Side-chain changes in a nanobody against a HotDog ACOT-type protein

The target is a HotDog ACOT-type domain-containing protein, and the sequence shown may be one domain of it. Its site consists of a helix near the end of the chain, together with neighbouring strands and loops. All structures and binding outcomes here come from computer prediction, not from laboratory measurement.

Target sequence: MGAISDETGKEQRKAMKKVEDSRTEQVYVIRSQHINPQGRLFGGYLMQWIDEMAGIVSRRHCGKMVTTASIDNLNFKAGAYQNDMVVLVGRMTYVGRTSMEVRVDTYVEDYRGNRRSINRAYLVMVAVDEEGIPVEVPGLLMETEAEHAEWAGGEKRYLLRKQRRAEGY

Starting nanobody sequence: EVQLVESGGGLVQPGGSLTLSCAASGFTFPIFAMAWYRQAPGKKRELVAGILRNGTTHYMDSVKGRFTISRDNAKNSVYLQMNSLRAEDTAVYYCAADVNEGLGDDYWGQGTLVTVSS

This is the structural model for those sequences.
Amino acid sequence: MGAISDETGKEQRKAMKKVEDSRTEQVYVIRSQHINPQGRLFGGYLMQWIDEMAGIVSRRHCGKMVTTASIDNLNFKAGAYQNDMVVLVGRMTYVGRTSMEVRVDTYVEDYRGNRRSINRAYLVMVAVDEEGIPVEVPGLLMETEAEHAEWAGGEKRYLLRKQRRAEGY
Amino acid sequence: EVQLVESGGGLVQPGGSLTLSCAASGFTFPIFAMAWYRQAPGKKRELVAGILRNGTTHYMDSVKGRFTISRDNAKNSVYLQMNSLRAEDTAVYYCAADVNEGLGDDYWGQGTLVTVSS
């Protein structure tokens, strides 16, 4: 758990941001324009909204322009239909020097308010300057056991991404 | 200019040990994740071990318990201690630096050959 703190750790000098400082929830009501010929929400909208959520969360964390480096993964387990509500919840899970991992959970909410999870994605966003050069981001301050668990998972996912790149996937 | 220079490879008998070293220059070494990869003839390159900037380590399953990655930020160096070596560990071993964090290729060394044979 790192912080620009009251201890000897003040030498780090980096700003630290809480997971909750950038956590974002967005709700979309599914309209007729969102529906494919089979009567289900077109997956392209969902993909766009997931990427946009990761952009919002990461931009709120770092205060800089961001670009998407990777998405792990998009496996939509259930459909959404006209008049359903699709709920996206985004939060920071891990940061590198210039990179930020954002978890985006996607739910379908029915008229009774019950939510069913249909996807969980982890997106890597990189902060960049006007010329597209990566720039440093604030550290992540974790307050709960769940947040620490996500950080540990994020370290693992980072290394797995490196392995897949080396293997050509 | 980024340079990564591996050393320590050679011929060793099964069950033996080797220490690989990688000397880095041309970048701010302590702030980057470092890794060792290997490539055997006719096989894809594979991640052997990684070490994050906070010191967290990761190993491929077949080397866990036998290999140890470490870093010495004062010497701008990363090491791979390889114990209980097996014939299947024979490969060219490469040091790599993750300077782009997903937006491009890593920097790579030239490689050092490790041969495990009686």

Residues are numbered sequentially along each chain, not by an antibody scheme. Each change is made to the working design, the best binder so far, which at first is the starting nanobody.

Design 1. The binder's Phe29, in the CDR1 loop, has no consistent contact with the target. Could p.Phe29Tyr give the binder a tighter predicted hold?

Result: No, the modelled hold stays similar, and the change is not kept. Tyr29 rests against target Arg97, but the pose shifts and binder Phe32 and Arg53 stop packing there, so gains and losses may cancel.

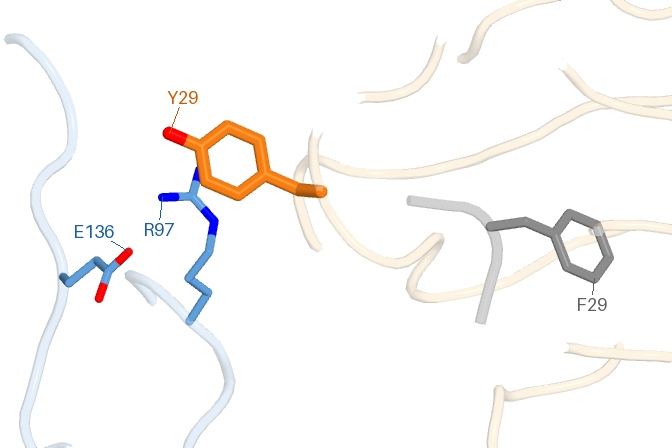
The p.Phe29Tyr change, with the old binder overlaid on the new pose, shows the old side chain in gray, the new in orange, and target Arg97 and Glu136 in blue. Throughout, dashed lines are the polar contacts of just the one model drawn; some don't hold up in repeat predictions, and the text doesn't count them.

Design 2. In CDR3, binder Glu101 lies along the target's Gly96 to Ser99 segment, hydrogen bonding to its backbone and to the Thr98 and Ser99 side chains. Does p.Glu101Thr strengthen predicted binding?

Result: No, computed binding gets weaker, and Glu101 stays. No reliable pose emerges. Threonine may be too short to replace glutamate's hydrogen bonds in this setting.

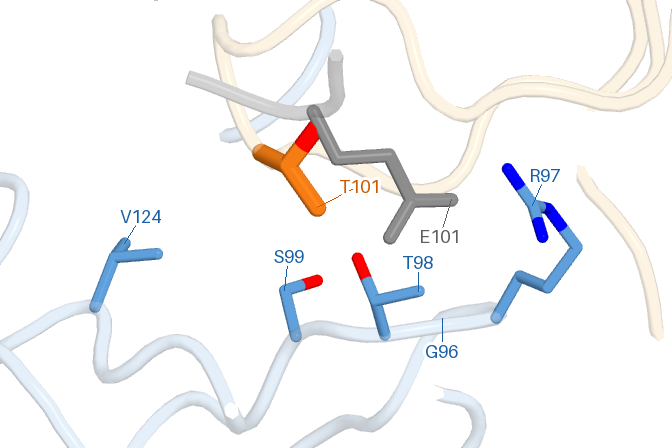
The p.Glu101Thr change is shown with target Gly96 to Ser99 and Val124.

Design 3. Binder His58, in CDR2, touches Leu159 on the target helix. Does p.His58Trp give better predicted affinity than the working design has?

Result: No, expected affinity is about equal, so His58 remains. Tryptophan contacts target Leu159 and Gln163, suggesting that this surface accepts a larger ring without rewarding it.

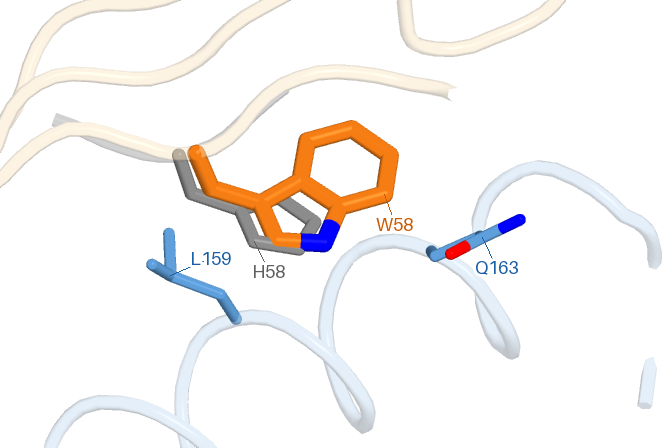
The p.His58Trp change appears beside target Leu159 and Gln163.

Design 4. Binder Asp106, in CDR3, forms a salt bridge with target Lys162. How does the p.Asp106Trp variant stack up against the working design on predicted binding?

Result: It is roughly level in the prediction and is not carried forward. Trp106 lies against target Leu159 and Lys162, while the backbone of binder Gly104 gains a hydrogen bond to that lysine. These contacts may offset the missing charge pair.

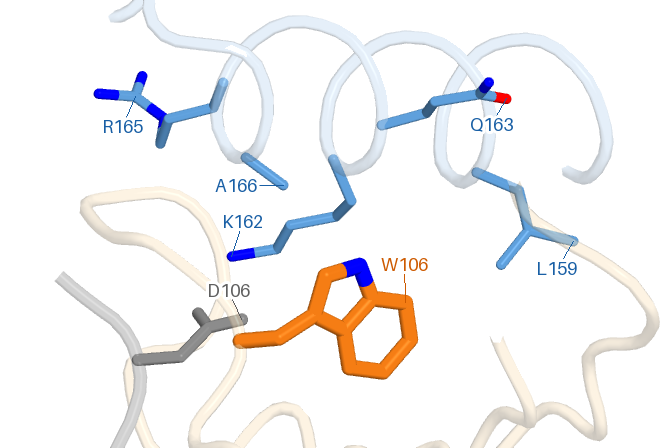
The p.Asp106Trp change is drawn with target helix residues including Leu159 and Lys162.

Design 5. Binder Glu101 still hydrogen bonds to target Arg97, Thr98 and Ser99. Would p.Glu101Tyr be a gain or a loss for predicted binding?

Result: It is a predicted loss, and the working design stands. The variant cannot be placed with confidence. A bulky, neutral ring probably cannot reproduce the way a carboxylate accepts hydrogen bonds from this segment.

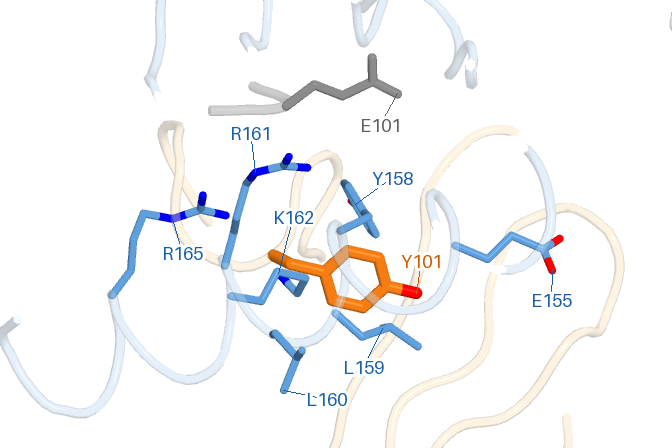
The p.Glu101Tyr variant is overlaid on the earlier pose, with target residues including Tyr158, Arg161 and Lys162.

Design 6. Binder Phe32, in CDR1, rests against target Arg97. Is it correct to say that p.Phe32Asp outperforms the working design in predicted binding?

Result: Correct; its computed binding is far better, and it becomes the working design. Asp32 forms a salt bridge with target Arg97, and binder Glu101 gains contacts with target Tyr158 and Arg161. A negative charge likely suits the neighbouring arginine better than a phenyl ring does.

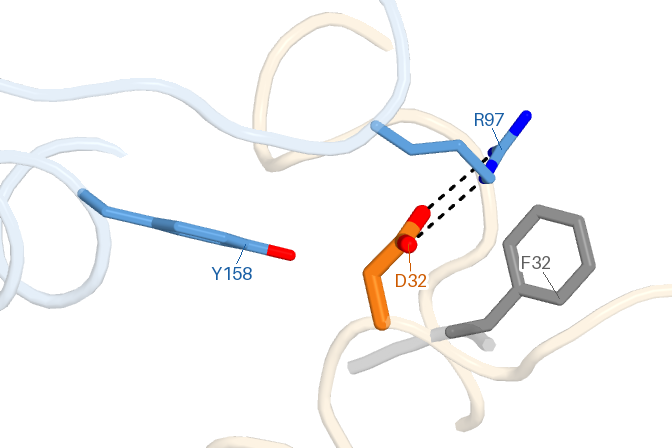
The p.Phe32Asp change is shown with target Arg97 and Tyr158.

Design 7. Binder Asp98, in CDR3, hydrogen bonds to target Tyr158 and forms a salt bridge with Lys162. Could p.Asp98Arg give a tighter predicted hold?

Result: No, the modelled hold is far looser, so Asp98 stays. There is no dependable pose to inspect, but reversing the charge would be expected to replace attraction to target Lys162 with repulsion.

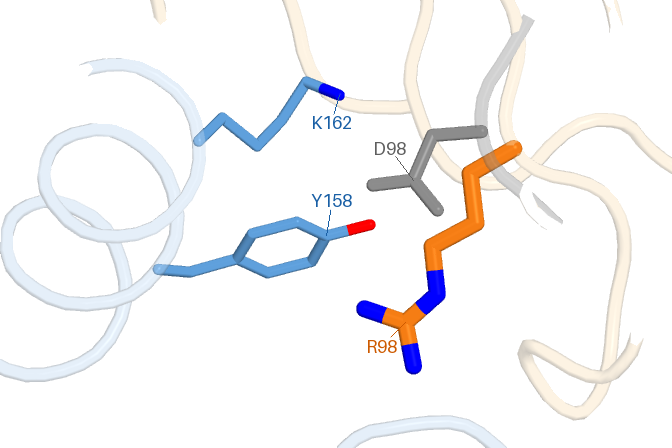
The p.Asp98Arg variant is overlaid on the earlier pose beside target Tyr158 and Lys162.

Design 8. With Asp32 now in the binder, its Glu101 contacts target Gly96 to Ser99, Tyr158 and Arg161. Does p.Glu101Thr strengthen predicted binding in this setting?

Result: Yes, it strengthens computed binding, and Thr101 joins Asp32 in the working design. The Thr101 backbone hydrogen bonds to target Thr98. Neighbouring binder Asn100 now touches target Gly96 and hydrogen bonds to Ser99 and the Arg97 backbone, although Asp32 loses its salt bridge. The smaller residue seems to let Asn100 take over this segment. The same change fares worse in design 2, so its effect depends on the residue at binder position 32.

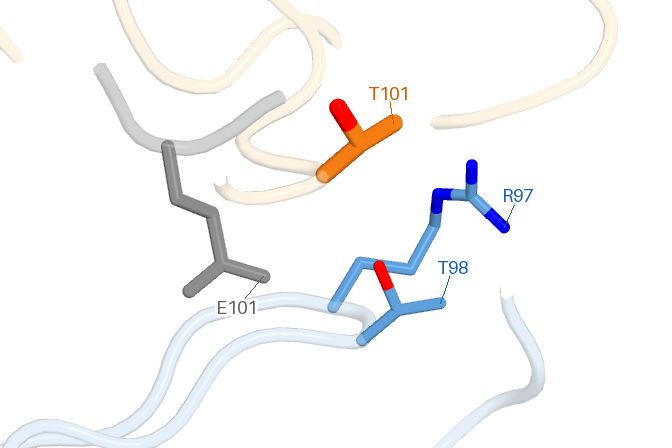
The p.Glu101Thr change appears with target Arg97 and Thr98, the old binder overlaid on the new pose.

Design 9. Binder His58 now touches target Leu159 and hydrogen bonds to Gln163. Does p.His58Thr give better predicted affinity than the working design has?

Result: No, expected affinity is poorer, and His58 is retained. Threonine still touches target Leu159 but loses the bond to Gln163. Since tryptophan also reaches Gln163 and is tolerated in design 3, reach may be what matters.

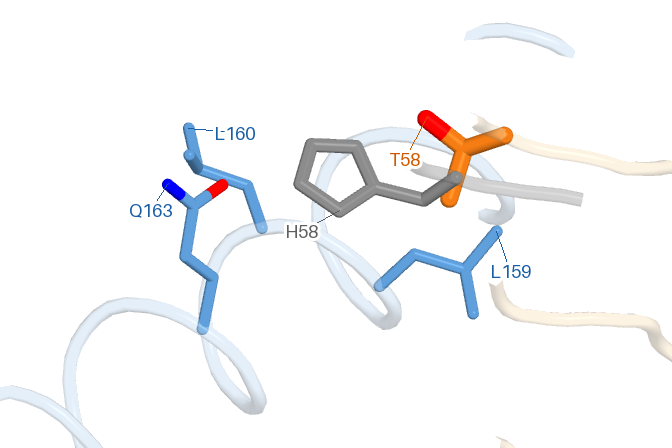
The p.His58Thr change is drawn with target Leu159, Leu160 and Gln163.

Design 10. Binder Thr101 hydrogen bonds through its backbone to target Thr98. How does p.Thr101Asn stack up against the working design on predicted binding?

Result: It falls behind in the prediction, and Thr101 stays. Asn101 hydrogen bonds to target Ser99, Tyr158 and Arg161, but binder Asp98 loses its bond to Tyr158 and binder Asn100 leaves target Gly96. The new contacts may come at the expense of more useful ones.

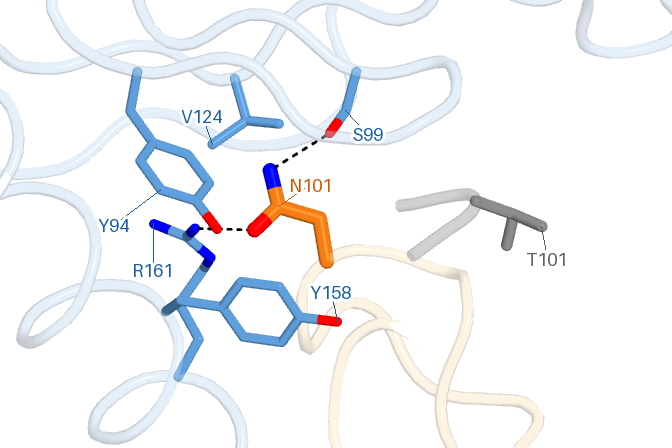
The p.Thr101Asn change appears with target residues including Ser99, Tyr158 and Arg161, the old binder overlaid on the new pose.

Design 11. Binder Asp106 pairs with the positive charge of target Lys162. Would p.Asp106Ser be a gain or a loss for predicted binding?

Result: It is a large predicted loss, so Asp106 remains. Serine hydrogen bonds to target Lys162, and binder Lys44 loses its bond to the backbone of target Glu167. Serine offers neither aspartate's charge nor the broad surface that may compensate in the earlier tryptophan variant.

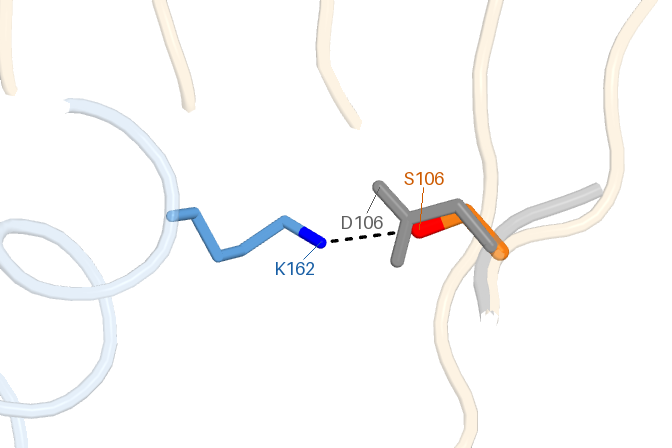
The p.Asp106Ser change is shown beside target Lys162.

Design 12. Binder Asn100, in CDR3, sits against target Gly96 and Tyr158 and hydrogen bonds to Ser99 and the Arg97 backbone. Is it correct to say that p.Asn100Tyr outperforms the working design in predicted binding?

Result: Incorrect; its modelled binding is far worse, and the change is dropped. The pose is uncertain, but tyrosine is plausibly too large for the space that asparagine occupies.

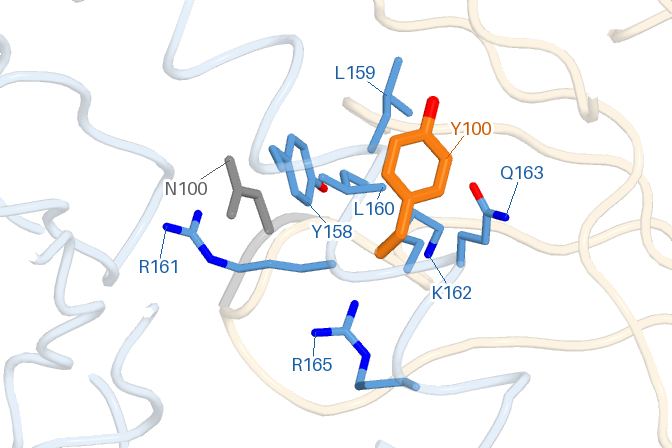
The p.Asn100Tyr variant is overlaid on the earlier pose, with target residues including Tyr158, Arg161 and Lys162.

Design 13. In the working design, which carries Asp32 and Thr101, Phe29 touches target Arg97. Could p.Phe29Tyr give this binder a tighter predicted hold?

Result: Yes, the modelled hold is tighter, and Tyr29 is carried forward. It also lies against target Arg97, and the backbone of binder Asn100 gains a hydrogen bond to target Ser99. Unlike in design 1, the ring already meets the arginine, so tyrosine may refine an existing fit. The contacts show no direct role for its hydroxyl.

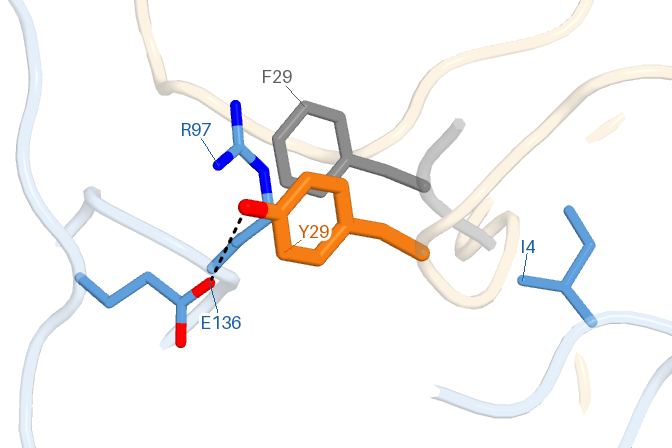
The p.Phe29Tyr change is drawn with target Ile4, Arg97 and Glu136.

Design 14. With Tyr29 in the binder, Thr101 keeps its backbone bond to target Thr98. Does p.Thr101Glu strengthen predicted binding?

Result: No, computed binding gets weaker, and Thr101 stays. Glutamate recovers its hydrogen bonds to target Arg97, Thr98 and Ser99, and binder Asp32 regains its salt bridge. However, the pose shifts, separating binder Tyr29 from target Arg97 and breaking the bond between binder His58 and target Gln163. A well-bonded residue can apparently cost more elsewhere than it adds locally.

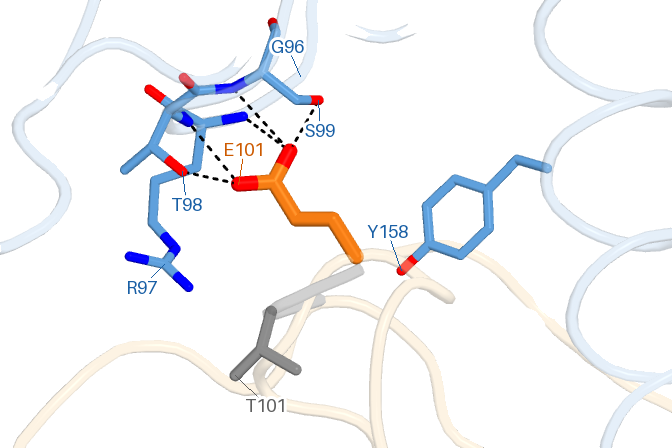
The p.Thr101Glu change appears with target Gly96 to Ser99 and Tyr158, the old binder overlaid on the new pose.

Design 15. Binder Asn100 contacts target Gly96, Arg97 and Tyr158, and now bonds to Ser99 through both backbone and side chain. Does p.Asn100Tyr give better predicted affinity than the working design has?

Result: No, expected affinity is far poorer, and Asn100 is retained. Tyr100 touches target Pro134 instead, and binder Thr101 loses its bond to target Thr98. This supports the idea that the ring does not fit where asparagine sits.

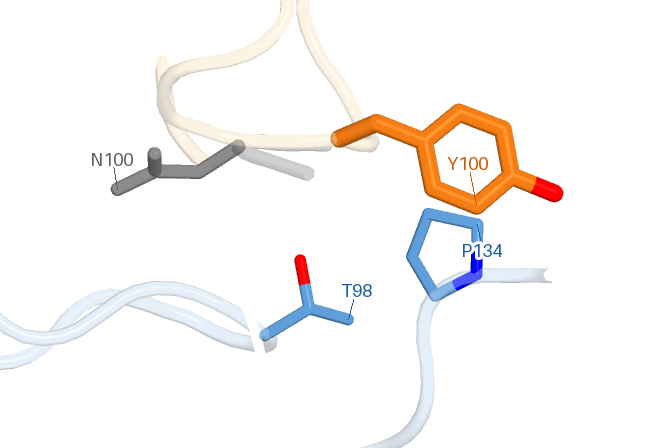
The p.Asn100Tyr change appears with target Thr98 and Pro134, the old binder overlaid on the new pose.

The best overall is design 13, which combines p.Phe29Tyr, p.Phe32Asp and p.Glu101Thr. It is predicted to bind far better than the starting nanobody, with a confidently modelled interface.

Final sequence: EVQLVESGGGLVQPGGSLTLSCAASGFTYPIDAMAWYRQAPGKKRELVAGILRNGTTHYMDSVKGRFTISRDNAKNSVYLQMNSLRAEDTAVYYCAADVNTGLGDDYWGQGTLVTVSS

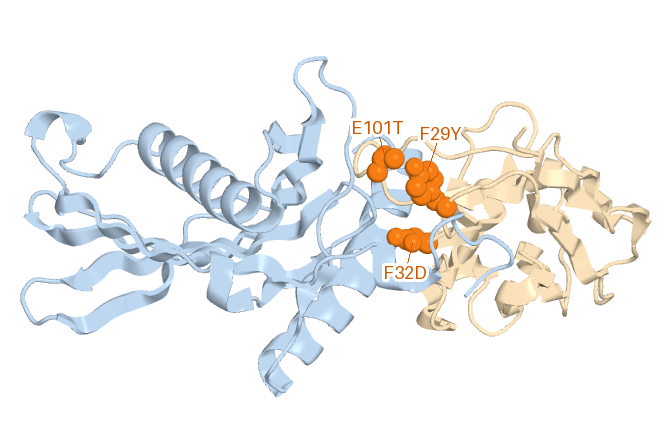
The whole final complex shows the target in pale blue and the binder in pale orange, with the changed side chains Tyr29, Asp32 and Thr101 as orange spheres.

Along the target helix, the predictions favor aspartates at binder positions 98 and 106, facing target Lys162, and a residue at position 58 long enough to reach target Gln163, such as histidine. Binder Ala33, Tyr37, Leu47 and Leu52 also line this helix, and Asn54 hydrogen bonds to target Glu155, although no design tests those positions.

Around target Gly96 to Ser99, the predictions favor compact polar residues, binder Asn100 and Thr101, with Tyr29 against target Arg97. The advantage of Thr101 appears only with aspartate at binder position 32, and that of Tyr29 with both in place. Asp32 itself ends up against target Tyr158, so its earlier salt bridge may not be its whole contribution.

The predictions argue against arginine at binder position 98, tyrosine at 100 or 101, threonine at 58 and serine at 106. Once Asn100 engages the target, they also disfavor asparagine or glutamate at 101, whose added hydrogen bonds come with lost contacts elsewhere.